Tuning a nanobody against a histidine kinase

The surface that this nanobody covered on its target, a histidine kinase from Eubacteriales, ran along one face of a helix and over the neighbouring edge of a beta sheet. It combined hydrophobic side chains, acidic side chains and exposed backbone.

Target sequence, possibly a single domain of the protein: MSALENGAARLCPERFDFVAFLETVAGRLLIDTPEADFVLEYQLPEHPVYVNTDKGRMEQVLDNLIVNAKHNTSPGGILKLSLLEKEGLLDFSIFNQGTPIPEESLPKIWSKFYRDRNSKYSGSGLGLAIVAQVLGMQHLAYGAENHPGGVTFYFSIPTVK

Starting nanobody: QVQLVESGGGLVQPGGSLRLSCAASGSIFRNSWMGWYRQAPGKQRELVAHITSSGITIYADSVKGRFTISRDNAKNTVYLQMNSLKPEDTAVYYCNEYKSRPDGVLVLTFSNANSWGQGTQVTVSS

All structures and binding outcomes here were computed, and none was measured. Numbering is sequential along each chain rather than by an antibody scheme, and residues belong to the nanobody unless marked as the target's.

At the start, CDR2 and framework Leu47 lay against the helix, while Trp33 of CDR1 reached target Glu23 and Tyr42. CDR3 followed the sheet edge, making backbone hydrogen bonds to target Leu40 and Tyr42. Each mutant was made from the running best, initially this design.

Mutant 1. In terms of predicted binding, W33S+V107K made the nanobody inferior to the running best. Trp33 had rested on target Glu23 and Tyr42, and Val107 in CDR3 on target Glu41, but the mutant could not be placed reliably. Losing the broad indole ring may have cost more than a lysine near a glutamate could repay, although the two effects could not be separated.

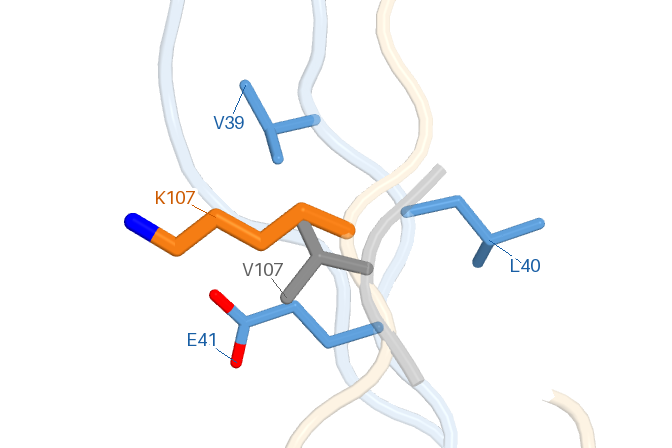
V107K near target Val39, Leu40 and Glu41, with the old side chain gray, the new one orange and target residues blue. Each close-up shows one of several predicted models, with close polar atoms joined by dashes; the text follows the consensus of the predictions, so the two can differ.

Mutant 2. All told, the S100R mutant was predicted to bind far more strongly, and it became the running best. Ser100 in CDR3 had made no consistent contact, whereas arginine formed a salt bridge with Glu46 in a target loop. Its length and positive charge probably brought this acid within reach. Leu108 also gained contact with target Leu30, and Thr109 with target Val39.

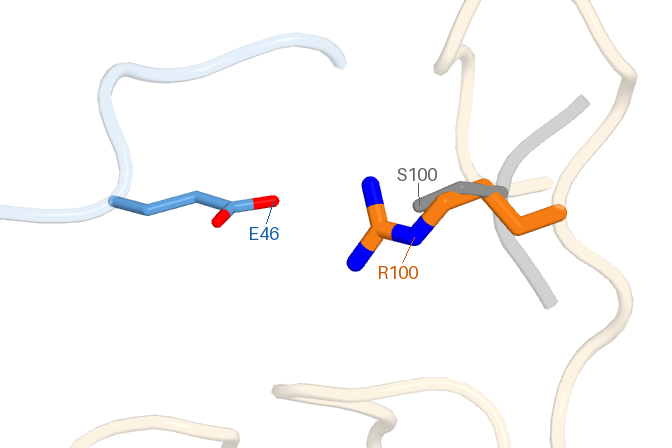
S100R beside target Glu46.

Mutant 3. W33I+V107I seemed to diminish predicted affinity sharply. Trp33 had spanned target Glu23, Ala26 and Tyr42, while Val107 had only grazed target Val39 and Leu40. No dependable complex emerged. Both replacements were hydrophobic, which suggested that size and shape mattered, perhaps because isoleucine could not bridge helix and strand as tryptophan did.

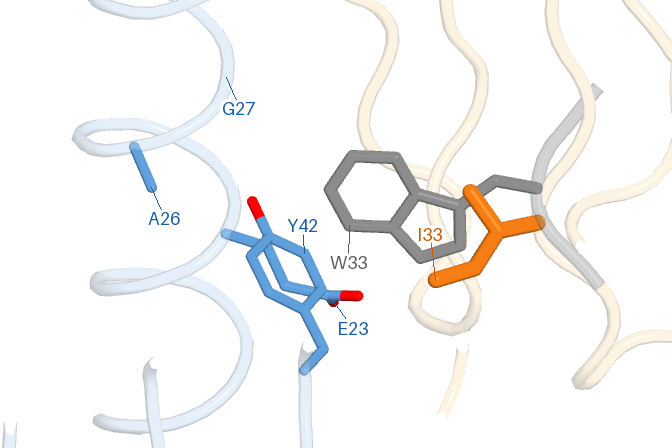
W33I among target Glu23, Ala26, Gly27 and Tyr42.

Mutant 4. By the model's reckoning, Y59F+R101L was a much weaker binder than the running best. Tyr59 in CDR2 had brushed target Ile31, and Arg101 in CDR3 had formed a salt bridge with target Glu41, despite the like charge of target Lys80 nearby. The mutant's placement was uncertain. Removing the arginine's charge seemed a likelier cause than removing a peripheral hydroxyl, but neither was tested alone.

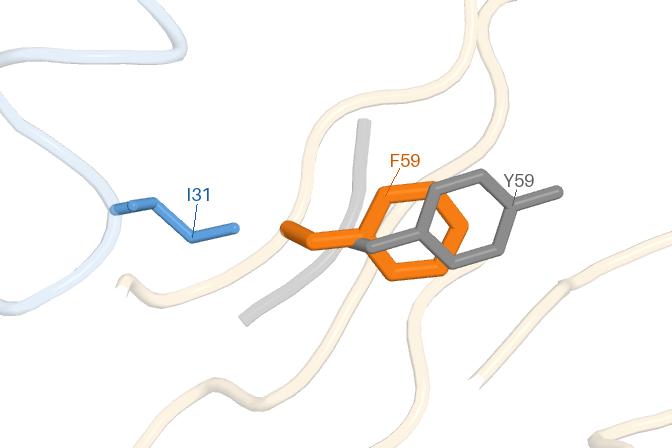
Y59F beside target Ile31.

Mutant 5. With L106P, the modelled interaction lost a great deal of strength against the running best. Leu106 in CDR3 had lain against target Tyr42 and shared a backbone hydrogen bond with it. The mutant found no convincing position on the target. Proline lacks an amide hydrogen and restricts the backbone, so it probably disrupted the pairing with the sheet edge.

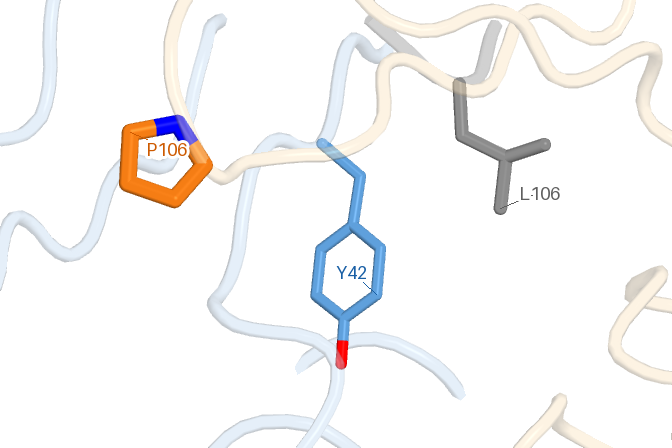
L106P beside target Tyr42, with the mutant laid onto the earlier design's pose.

Mutant 6. I58E+V107F made the nanobody far inferior to the running best in predicted binding. Ile58 in CDR2 had nestled among target Thr24, Gly27, Arg28 and Ile31 on the helix. The new arrangement was too uncertain to interpret. Burying a carboxylate in that snug site could have been costly even beside an arginine, and phenylalanine might have crowded the strand.

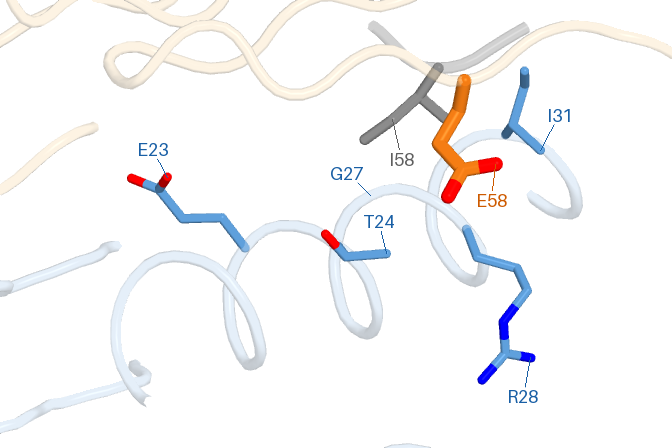
I58E among target Glu23, Thr24, Gly27, Arg28 and Ile31.

Mutant 7. S54K seemed to leave predicted affinity intact, and it was not carried forward. Ser54 in CDR2 had hydrogen-bonded to target Glu23. Lysine formed a salt bridge with that residue and touched target Glu46, but neighbouring Ser53 lost its own hydrogen bond to target Glu23. The gains and losses apparently cancelled.

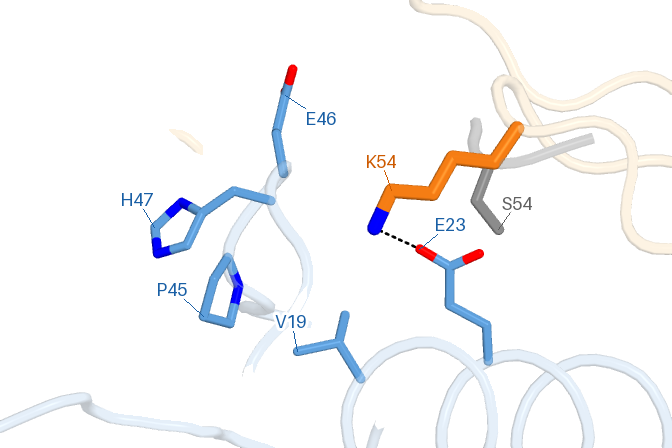
S54K near target Val19, Glu23, Pro45, Glu46 and His47.

Mutant 8. Overall, the S54D mutant was computed to bind far more weakly. The hydrogen bond to target Glu23 disappeared, and aspartate found no lasting partner. Leu47 and His50 lost contacts on the helix, while Trp33, Tyr98 and Val107 gained others on or just beyond the strand. Repulsion from the target's glutamates may have shifted the binder, which would fit the tolerance of both serine and lysine here.

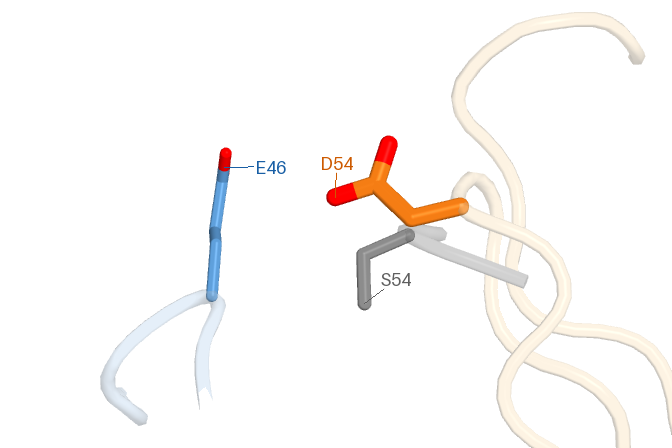
S54D near target Glu46, with the old binder laid onto the new pose.

Mutant 9. The model judged Y59W+R101Q a much weaker binder than the running best. It gave no trustworthy geometry. Neutral glutamine could not reproduce the salt bridge from Arg101 to target Glu41, and tryptophan added bulk where Tyr59 had skimmed target Ile31. The parallel with mutant 4 pointed to the arginine, although Tyr59 had also changed both times.

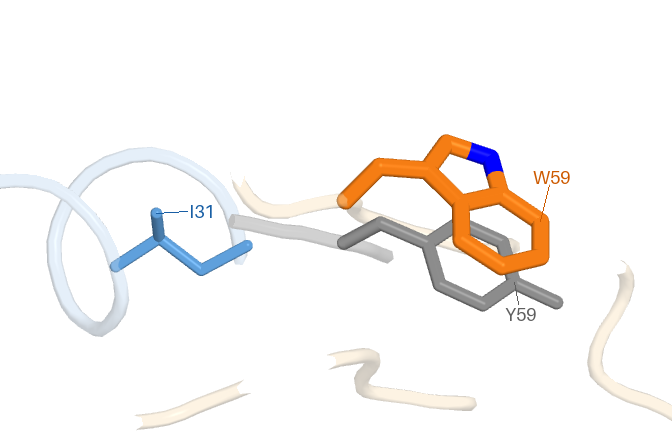
Y59W beside target Ile31.

Mutant 10. The predicted interaction made by L106E+F110I lost strength against the running best. Glu106 kept both the backbone hydrogen bond and the packing with target Tyr42. Further along CDR3, Phe110 had leaned on target Glu35, whereas isoleucine only just reached target Ala36. Trp33 gained a hydrogen bond to target Glu23, but His50 and Leu108 both let go of target Leu30, and poorer cover of that hydrophobic residue may explain the decline.

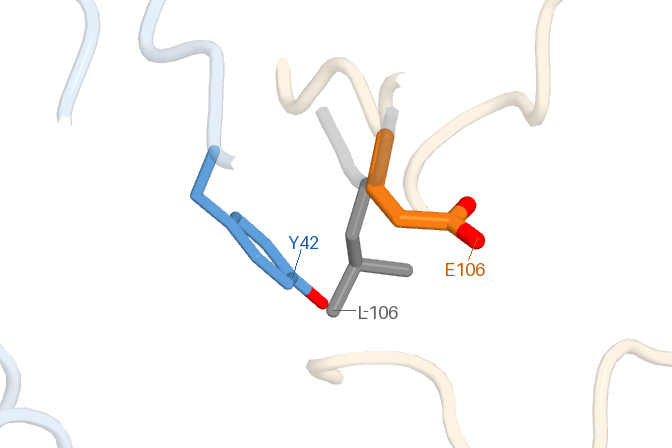
L106E beside target Tyr42.

Mutant 11. For binding the target, T52S was predicted to be inferior to the running best. Thr52 in CDR2 had both hydrogen-bonded to and pressed against target Glu23. Serine sustained neither contact, despite retaining a hydroxyl. Threonine's methyl group probably supplied packing and helped to aim the hydroxyl at the acid.

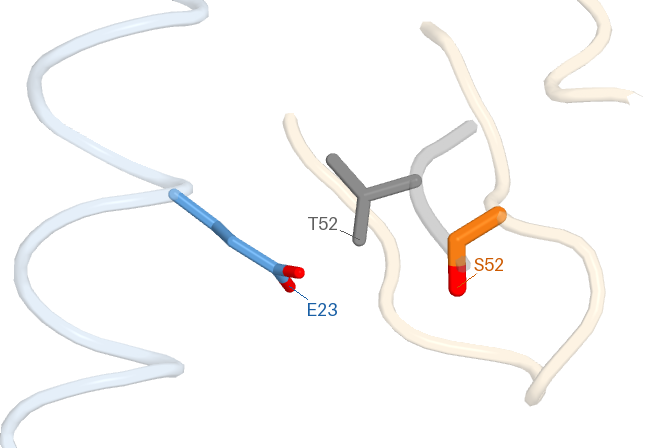
T52S beside target Glu23.

Mutant 12. All told, the F110L mutant bound about as well in the predictions, and the running best stayed unchanged. The contact between Phe110 and target Glu35 vanished, and leucine made no stable one in its place. That loop contact therefore seemed dispensable, and its loss alone was unlikely to explain mutant 10.

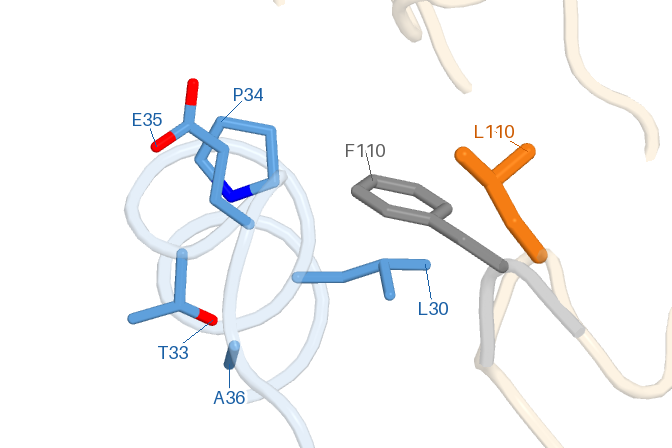
F110L near target Leu30, Thr33, Pro34, Glu35 and Ala36.

Mutant 13. R100E+G104N appeared to diminish computed affinity greatly. Arg100 had paired with target Glu46, and Gly104 in CDR3 had lightly touched target Gln43. No reliable binding arrangement remained. Reversing the charge presumably turned attraction into repulsion, although replacing a flexible glycine could also have strained the loop.

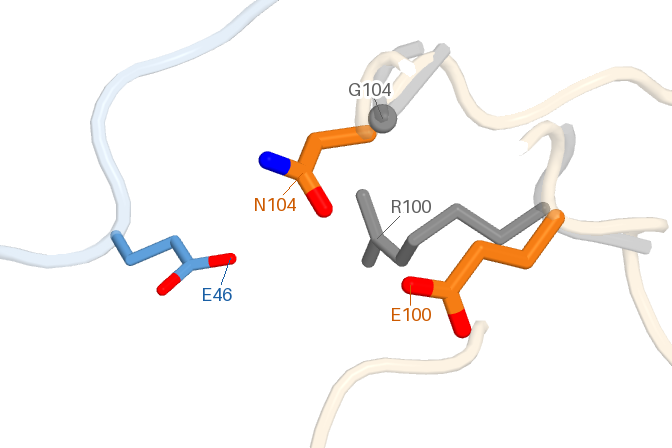
R100E+G104N with target Glu46.

Mutant 14. By the model's reckoning, I58L+L106I was a weaker binder than the running best. Leu58 still met target Gly27 but no longer reached target Thr24, Arg28 or Ile31. Ile106 preserved the backbone hydrogen bond to target Tyr42 while losing the packing against it. Each replacement merely moved a branch point, so side-chain shape seemed to matter at one or both sites.

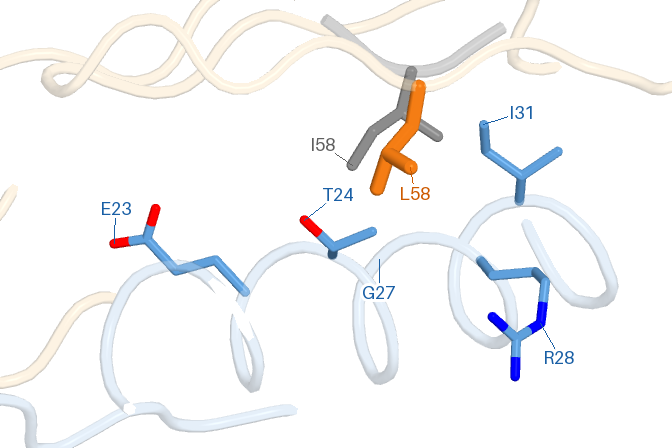
I58L among target Glu23, Thr24, Gly27, Arg28 and Ile31.

Mutant 15. With I56V+L108P, the modelled interaction gained a great deal of strength, and both replacements joined S100R in the running best. In CDR2, position 56 shifted from target Ala20 to target Glu23 and Thr24. In CDR3, Pro108 settled on target Val39, giving up leucine's contacts with target Leu30 and Tyr42 and its backbone hydrogen bond to target Leu40. Tyr98 now lay against target Leu40 and hydrogen-bonded to its backbone, which may explain why proline was accommodated here. Trp33 traded target Glu23 for target Leu44, while His50 lost target Gly27 and Ser53 its bond to target Glu23. Neither replacement could be credited alone.

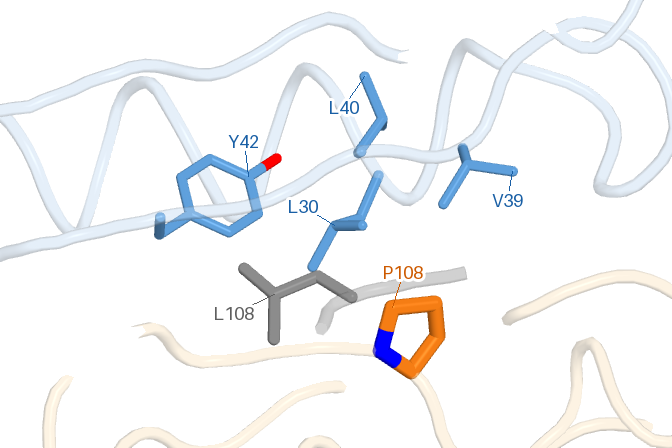
L108P among target Leu30, Val39, Leu40 and Tyr42.

Mutant 16. In terms of predicted binding, N31R+I58V made the nanobody superior to the running best, and both replacements were kept. Asn31 in CDR1 had scarcely reached target Glu46, whereas arginine formed a salt bridge with it. Val58, beta-branched like isoleucine, retained target Thr24, Gly27, Arg28 and Ile31. His50 regained target Gly27, and Val56 added target Ala20. The salt bridge was a plausible source of the gain, but a closer fit on the helix could also have contributed.

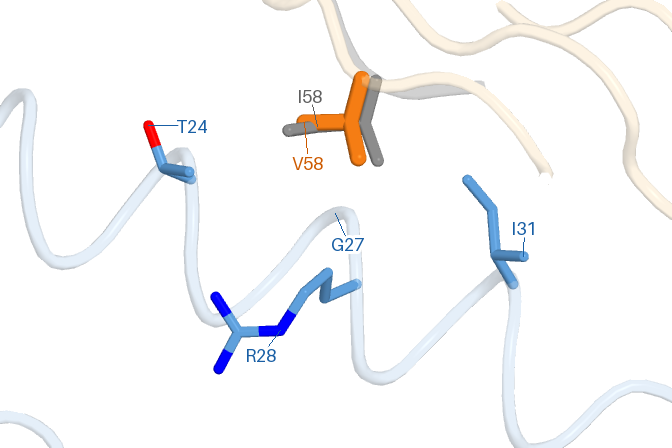
I58V among target Thr24, Gly27, Arg28 and Ile31.

The best design overall was N31R+I56V+I58V+S100R+L108P. Its interface was modelled with confidence, and it was predicted to bind far better than the start.

Final nanobody: QVQLVESGGGLVQPGGSLRLSCAASGSIFRRSWMGWYRQAPGKQRELVAHITSSGVTVYADSVKGRFTISRDNAKNTVYLQMNSLKPEDTAVYYCNEYKRRPDGVLVPTFSNANSWGQGTQVTVSS

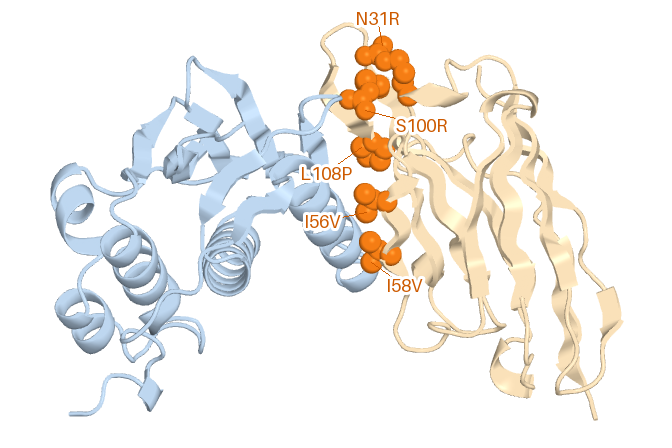
The final complex, with the target pale blue, the binder pale orange and side chains that differ from the start as orange spheres.

Against this target, the predictions favor positive or hydrogen-bonding side chains facing the acids: arginines at 31 and 100 for target Glu46, and Thr52 with serine or lysine at 54 for target Glu23. On the helix they favor compact, beta-branched hydrophobic residues at 56 and 58, with Leu47 and His50 covering target Leu30 and a broad Trp33 reaching across to the strand. Along the sheet edge they favor Leu106 paired with the backbone of target Tyr42, flanked by valines, and Pro108 on target Val39 while Tyr98 engages target Leu40.

The predictions argue most directly against aspartate at 54, proline at 106 and serine at 52. On the less certain evidence of paired replacements, they also discourage acids at 58 or 100, leucine at 58, shrinking Trp33 and removing Arg101, although its salt bridge was not among the final contacts.